Engineer: The target is large ribosomal subunit protein uL14c, with this sequence: MIQPQTHLNVADNSGARELMCIRIIGASNRRYANIGDIVVAVIKEAIPNNNMTLERSEVIRAVIVRTRKELKRDNGMIIQYDDNAAVIIDQKRNPIGTRIFGAIAEELRDLNFTKIVSLAPDVL

The starting minibinder is: DAEARAVERLLREFARTRRTPVMELAPERQDRAGVRRTKRAYRRLRRLLARLGGSEVMIRVPFPRPPHQ

The predicted pose of the binder on its target:
Amino acid sequence: MIQPQTHLNVADNSGARELMCIRIIGASNRRYANIGDIVVAVIKEAIPNNNMTLERSEVIRAVIVRTRKELKRDNGMIIQYDDNAAVIIDQKRNPIGTRIFGAIAEELRDLNFTKIVSLAPDVL
Amino acid sequence: DAEARAVERLLREFARTRRTPVMELAPERQDRAGVRRTKRAYRRLRRLLARLGGSEVMIRVPFPRPPHQ
């Protein structure tokens, strides 16, 4: 379950490597974040990136692209990822990175994150 | 082929145990071709599973390693 204080892997090449969720945008304290939810998060780990400078302790917005929680789809498919992962976004919901690592949830297409989906190696 | 044999194996195990079949999308197959093959195998398994009264298939997606580590 993704909630405040949950640590998230970063699935893009933005330079951030690990985030901690601070709050879920549009949710109360008792609500968990799911695929496609936008969170406010703090960067807990970052690496150097030639094109971007993101630093530890910086507060950013990110969209959830993978979750360890089982996703039950109406076609009988149950998807379970091994991690909780997010992609860092700007105010217009566009990714700030140029590449996305690993498969991400297909639900993001229906939720209008089409640019993120286009940068992913594939969606499931 | 190998995917057909994997589907047959999962179907036989469901017939014996009645537990939800589990497919795994290996990290080296998390590209367009691998995902396409997995979805094809899923659709085949789901169709055959329905004939035995099953309705669900789990797909596990292992955490991929970042390419620059």

All structures and binding effects discussed here are computed, not measured.

The first step changes binder Val35 to Met and Val57 to Leu. Val35, in the second helix, rests on target Asp122, while Val57, in the second strand, pairs its backbone with target Gly76 and Ile78. What happens?

Analyst: The modelled interface deteriorates, so the start remains the incumbent. Both new residues keep those contacts. Binder Pro64 gains contact with target Arg66, but binder Tyr42 loses its hydrogen bond to the target Asn75 backbone. Either larger side chain may shift the fit.

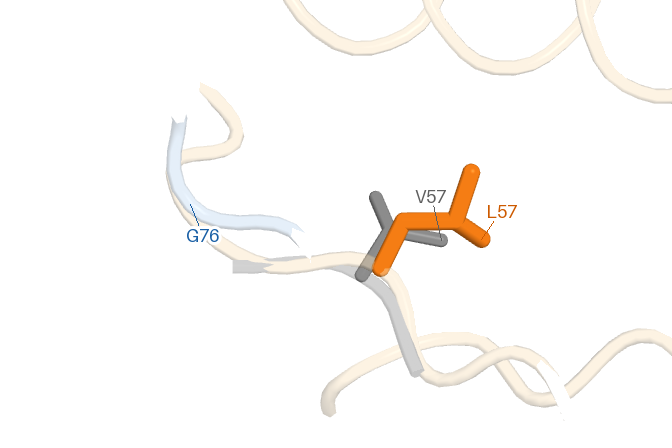
Binder Val57 to Leu near target Gly76, with the old side chain gray, the new one orange and the target blue. Only one of the repeated predictions is pictured each time, with dashes for its possible hydrogen bonds; the text follows the consensus of the predictions, so the two can differ.

Engineer: What about binder Ile59 to Thr? This strand residue lies against target Met77 and Ile79, with backbone hydrogen bonds to Ile78 and Gln80.

Analyst: The variant is predicted to bind far worse and has no reliable placement. Threonine is probably too small and polar for this hydrophobic patch.

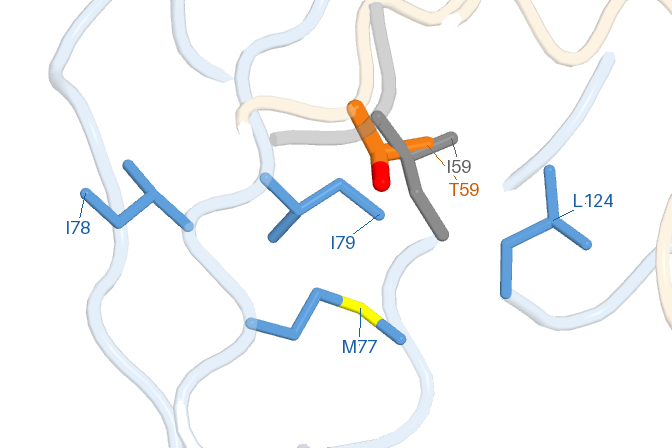
Binder Ile59 to Thr beside target Met77, Ile78, Ile79 and Leu124.

Engineer: And Glu56 to Ile with Pro67 to Leu, both in binder loops? Glu56 touches target Ile78, while Pro67 has no consistent partner.

Analyst: The predicted effect is negative. The binder's position becomes uncertain, so contacts cannot explain the loss or assign it to either change.

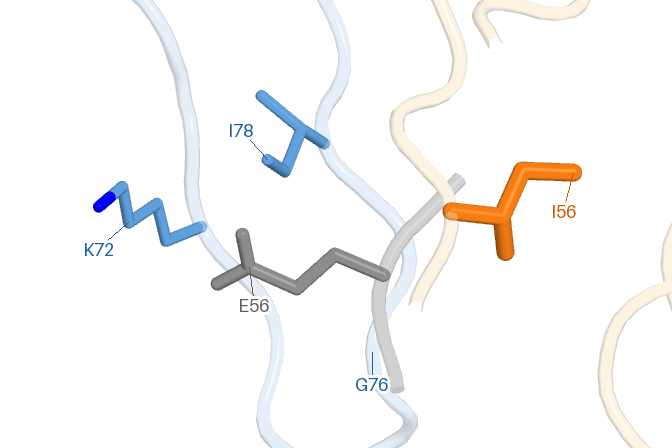
Binder Glu56 to Ile, overlaid on the earlier pose, near target Lys72, Gly76 and Ile78.

Engineer: Binder Val61 pairs its backbone with target Gln80 and Asp82 and leans on Tyr81. How does Val61 to Ile fare?

Analyst: Predicted binding is about the same, and valine stays. Isoleucine keeps those contacts and also reaches target Leu124, suggesting room for a slightly larger hydrophobic group.

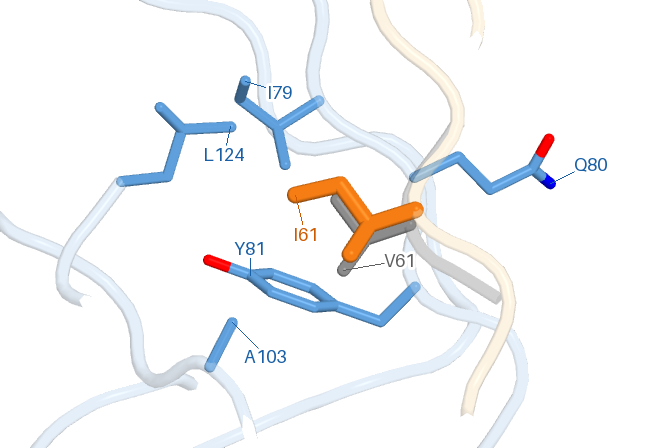
Binder Val61 to Ile among target Gln80, Tyr81 and Leu124.

Engineer: On the same binder strand, Met58 lies against target Glu70 and Ile78. What does Met58 to Ser do?

Analyst: The predicted effect is roughly neutral, so the incumbent holds. Serine only grazes target Ile78, which suggests that methionine's packing contributes little.

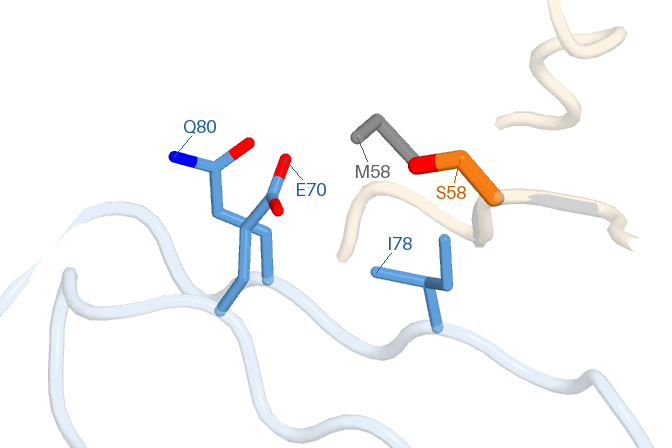
Binder Met58 to Ser near target Glu70, Ile78 and Gln80.

Engineer: Next are binder Asp31 to Lys and Val57 to Met. Loop residue Asp31 brushes target Asp122, and Val57 pairs with target Gly76 and Ile78.

Analyst: By the model, this variant is much less likely to bind, and no dependable arrangement emerges. Extra bulk at binder position 57 could be a problem shared with the first step, but neither step isolates it.

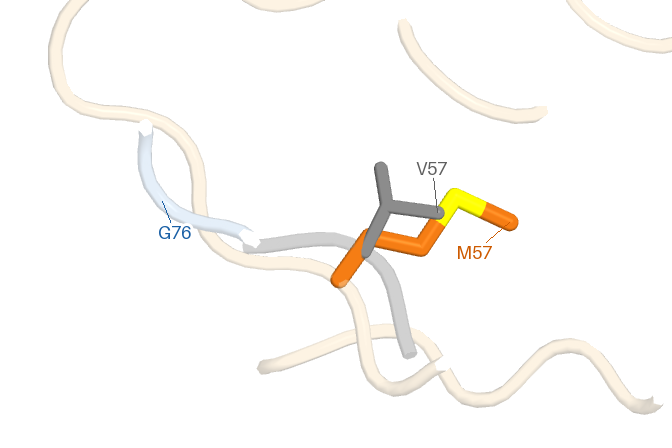
Binder Val57 to Met beside target Gly76.

Engineer: What of Lys39 to Val, in the binder's second helix? The lysine rests against target Leu124.

Analyst: The predicted effect is strongly negative, leaving the binding geometry unresolved. Valine is short and branches next to the backbone, so it may both reach the target poorly and unsettle the helix.

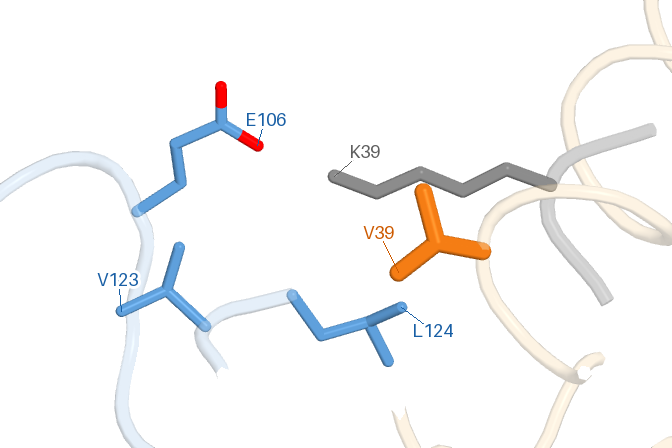
Binder Lys39 to Val, overlaid on the earlier pose, near target Glu106, Val123 and Leu124.

Engineer: Now take binder Tyr42 to Ala with Met58 to Glu. Helical Tyr42 covers target Met77 and hydrogen-bonds to the backbone of Asn75 and Met77. Met58 touches target Glu70 and Ile78.

Analyst: The pair is predicted to bind far worse, with no trustworthy docking. A glutamate beside target Glu70 could be repelled, though this step alone cannot separate the changes.

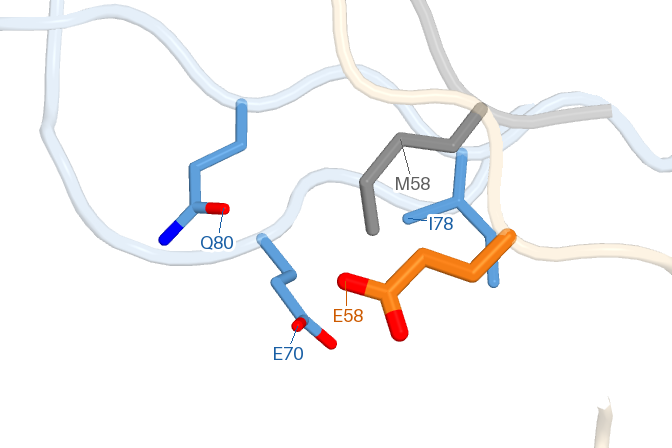
Binder Met58 to Glu near target Glu70, Ile78 and Gln80.

Engineer: How about binder Ile59 to Tyr, where isoleucine sits against target Met77 and Ile79 within the paired strand?

Analyst: The modelled interface deteriorates sharply, and the binder cannot be placed reliably. Since threonine also fares badly, the site seems to need a medium-sized hydrophobic side chain, with tyrosine probably too bulky.

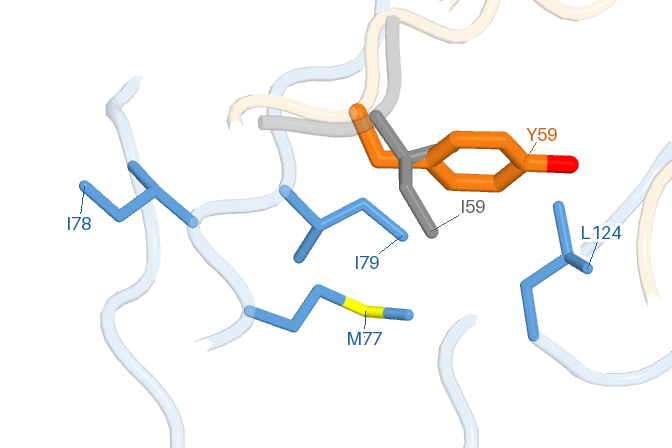
Binder Ile59 to Tyr beside target Met77, Ile78, Ile79 and Leu124.

Engineer: Binder Arg46 reaches from the helix to hydrogen-bond with the target Asn75 backbone. What follows from Arg46 to Phe?

Analyst: Binding becomes far less likely, by the model, and the pose is uncertain. A rigid ring with no hydrogen-bond donor may suit this exposed target backbone poorly compared with flexible, polar arginine.

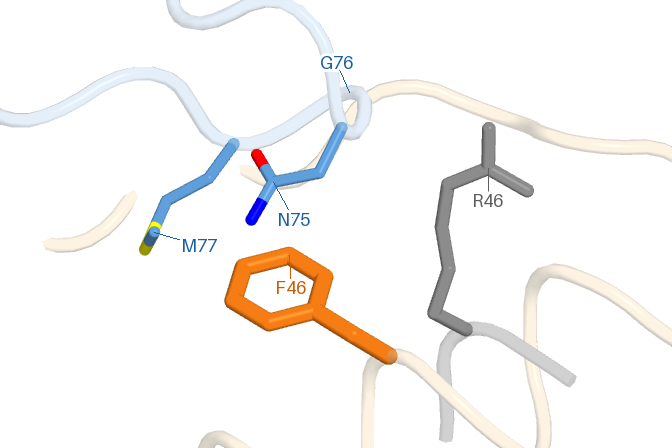
Binder Arg46 to Phe near target Asn75, Gly76 and Met77.

Engineer: And binder Tyr42 to Ala alone? The tyrosine contacts target Met77 and bonds to the backbone there and at Asn75.

Analyst: The modelled interface improves, making this the incumbent. Alanine still touches target Met77, and binder Arg43 and Arg46 now meet it too, while binder Ile59 loses that contact. Removing the ring probably lets the helix settle closer. This also implicates Met58 to Glu in the earlier pair, since nothing else distinguishes the two variants.

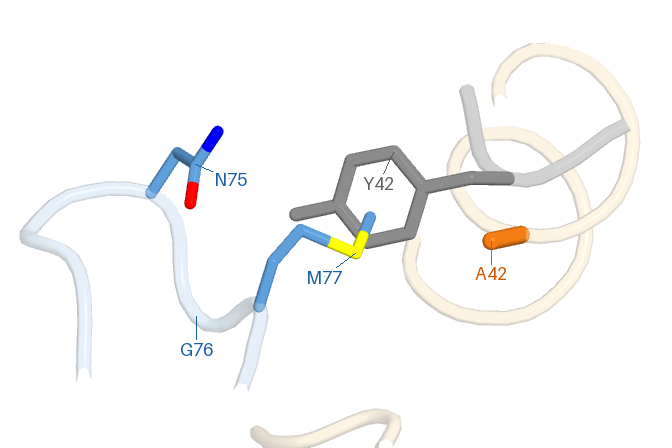
Binder Tyr42 to Ala beside target Asn75, Gly76 and Met77.

Engineer: With Ala42 carried forward, what does binder Met58 to Leu do? Methionine still touches target Glu70 and Ile78.

Analyst: Predicted binding hardly moves, and methionine stays. Leucine keeps only the contact with target Ile78. As with serine, losing the Glu70 contact appears to cost little.

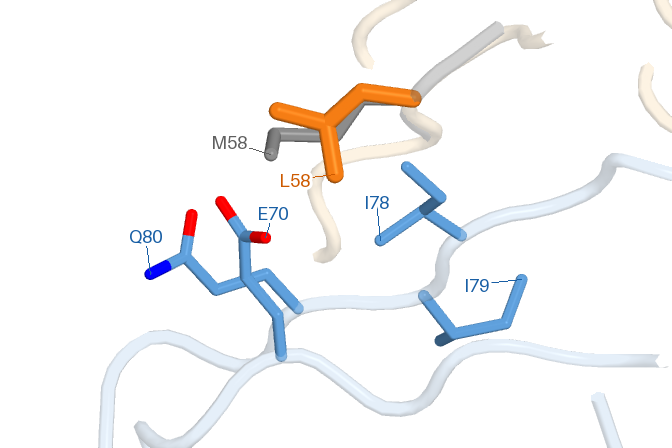
Binder Met58 to Leu near target Glu70, Ile78, Ile79 and Gln80.

Engineer: Consider binder Lys39 to Leu with Phe63 to Tyr. In the incumbent, Lys39 forms a salt bridge with target Glu106, bonds to the Val123 backbone and touches Leu124. Loop residue Phe63 skims target Arg66, Asp82 and Asp83.

Analyst: The predicted effect is positive, and both changes enter the incumbent. Tyr63 rests on target Asp83, while Leu39 has no persistent contact. Firmer loop packing may help, and leucine suits a helix better than the earlier valine, but neither change can take the credit alone. The lysine's polar contacts appear dispensable.

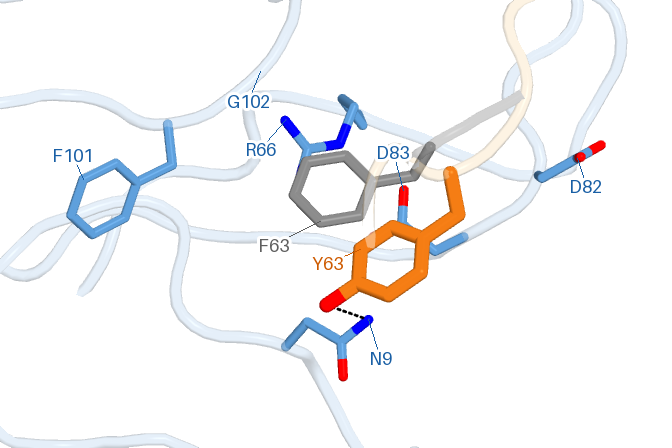
Binder Phe63 to Tyr among target Arg66, Asp82, Asp83 and Phe101.

Engineer: What about Gln30 to Asn and Glu56 to Ser, in the binder's loops? Gln30 lightly touches target Ala103 and Asp122, and Glu56 lies on target Ile78.

Analyst: This variant is predicted to bind much worse and finds no convincing position. Both side chains lose reach, which may matter. Glu56 is replaced in the earlier unfavorable loop pair too, but its own role remains unproven.

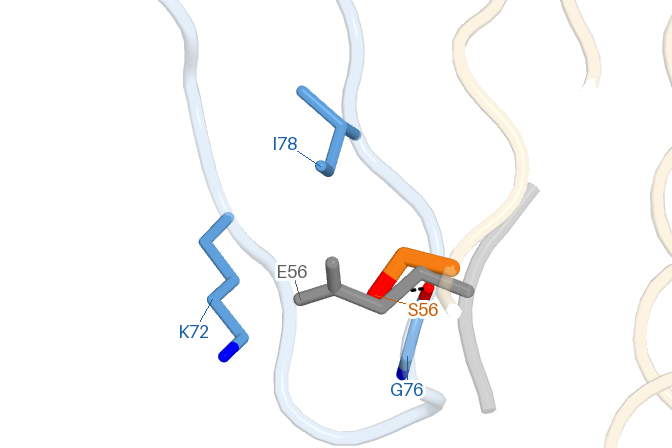
Binder Glu56 to Ser near target Lys72, Gly76 and Ile78.

Engineer: Next come binder Ile59 to Asn and Val61 to Asn. Besides pairing backbones with the target, Ile59 contacts its Ile79, and Val61 its Tyr81 and Leu124.

Analyst: The predicted effect is severely negative, with no well-defined complex. Polar amides are costly to bury against hydrophobic residues, so the strand pairing probably depends on nonpolar side chains for support.

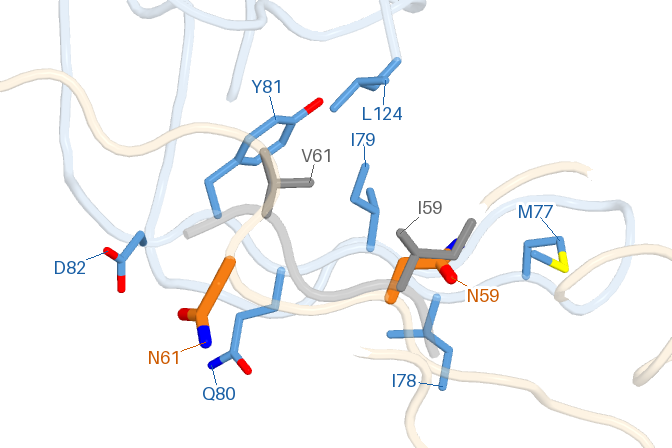
Binder Ile59 to Asn and Val61 to Asn along target Ile79, Gln80, Tyr81 and Leu124.

Engineer: And binder Met58 to Tyr with Arg60 to Leu? Met58 touches target Glu70 and Ile78, while Arg60, on the same strand, forms a salt bridge with target Asp82.

Analyst: The modelled interface deteriorates greatly. Tyrosine keeps both contacts and adds a hydrogen bond to target Glu70, but leucine merely rests on target Gln80. The backbone of binder Asp31 also loses a hydrogen bond to target Asp122. The missing salt bridge is a plausible cause, although it is not isolated.

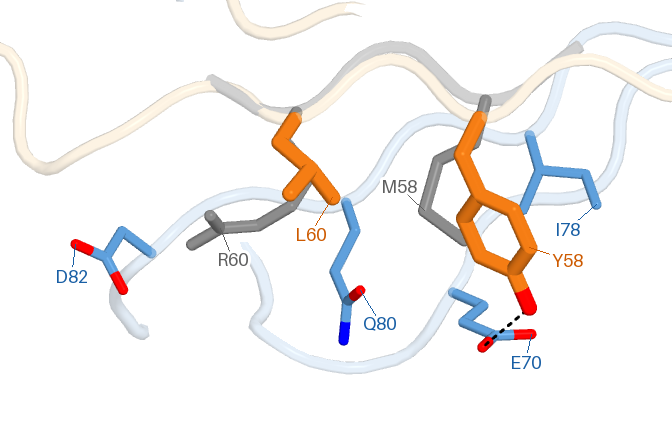
Binder Met58 to Tyr and Arg60 to Leu near target Glu70, Ile78, Gln80 and Asp82.

Engineer: In the helix, binder Val35 leans on target Asp122. How does Val35 to Ala fare?

Analyst: It is less likely to bind, by the model, so valine stays. Alanine touches target Leu124 instead, and binder Leu39 also meets that residue. Valine's extra bulk may fill the space beside target Asp122 better.

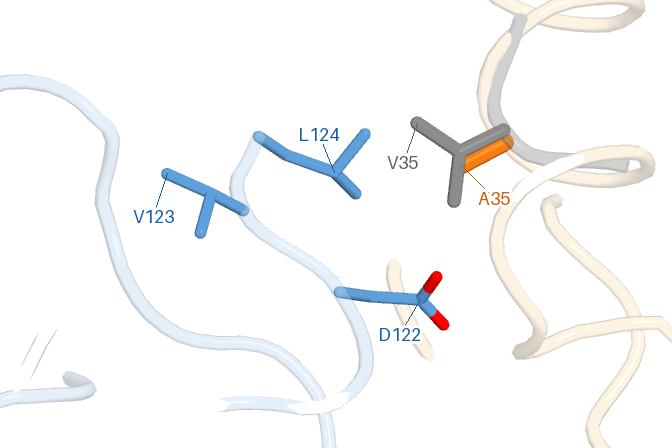
Binder Val35 to Ala beside target Asp122, Val123 and Leu124.

Engineer: What happens with binder Tyr63 to His, where the tyrosine lies against target Asp83?

Analyst: Predicted binding is essentially unchanged, and the incumbent stands. Histidine keeps the contact and adds a hydrogen bond to target Asp83, which may do little more than replace bonds to water.

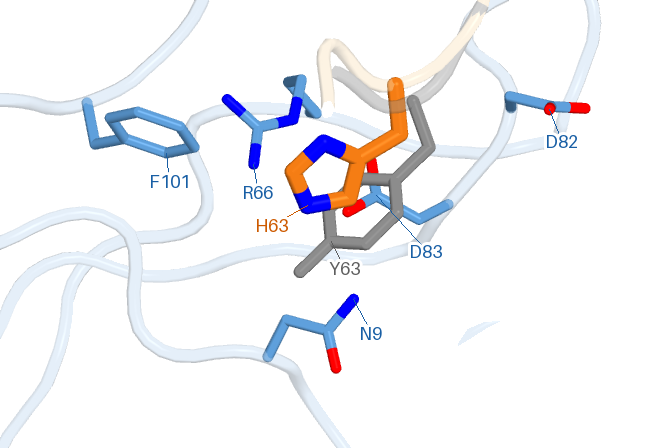
Binder Tyr63 to His near target Arg66, Asp82, Asp83 and Phe101.

Engineer: And binder Tyr63 to Pro, starting from that same contact with target Asp83?

Analyst: It is predicted to bind better and becomes the incumbent. Proline still rests on target Asp83. Elsewhere, binder Gln30 bonds to the target Ala103 backbone, binder Arg36 forms a salt bridge with target Asp122, and binder Leu39 meets target Leu124, although binder Asp31 loses its backbone bond to Asp122. Proline may stiffen the loop in a shape that seats the whole binder better.

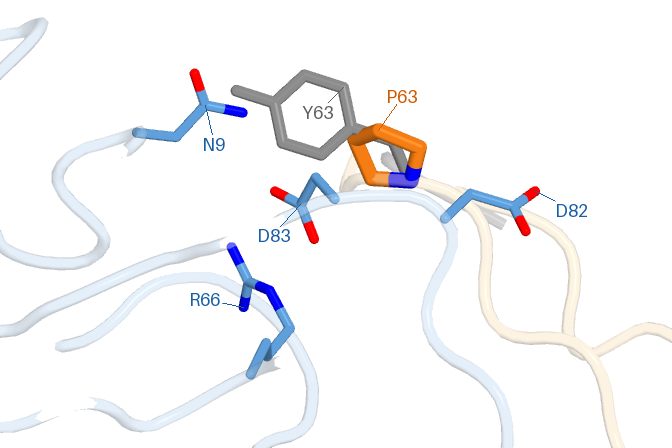
Binder Tyr63 to Pro near target Asn9, Arg66, Asp82 and Asp83.

Engineer: Which design comes out best overall?

Analyst: The one carrying Lys39 to Leu, Tyr42 to Ala and Phe63 to Pro. It is predicted to bind far better than the start, with a confidently modelled interface: DAEARAVERLLREFARTRRTPVMELAPERQDRAGVRRTLRAARRLRRLLARLGGSEVMIRVPPPRPPHQ

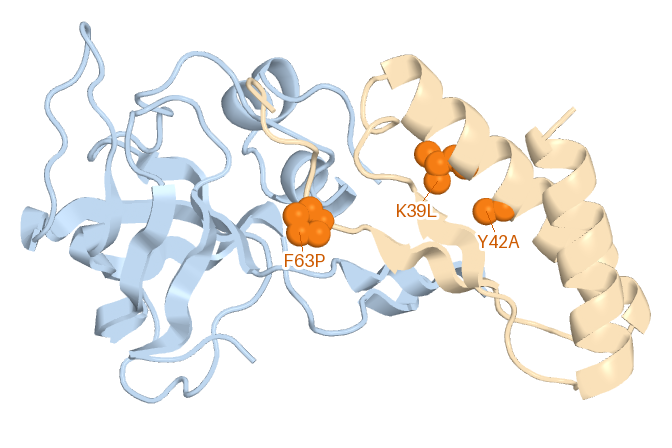
The whole final complex, with the target pale blue, the binder pale orange and side chains that differ from the start as orange spheres.

Engineer: So what does this target want from a binder?

Analyst: The predictions favor a strand whose backbone, at binder Val57, Ile59 and Val61, pairs with target Gly76, Ile78, Gln80 and Asp82. Medium-sized hydrophobic side chains at binder positions 59 and 61 cover target Ile79, Tyr81 and Leu124, while binder Arg60 offers a positive charge to target Asp82. Binder position 58 accepts methionine, leucine or serine.

On the binder helix, they favor a small residue at 42, with Arg43 and Arg46 joining it around target Met77. Binder Val35 and Arg36 meet target Asp122, and binder Leu39 reaches target Leu124. Proline is preferred at binder position 63, against target Asp83, with binder Pro64 and Pro67 extending the interface to target Phe101.

In the binder, the predictions argue against polar or bulky residues at 59, a negative charge at 58, phenylalanine at 46, valine at 39 and alanine at 35. Replacing Glu56, Val57 or Arg60 also looks risky, though that evidence comes only from paired changes.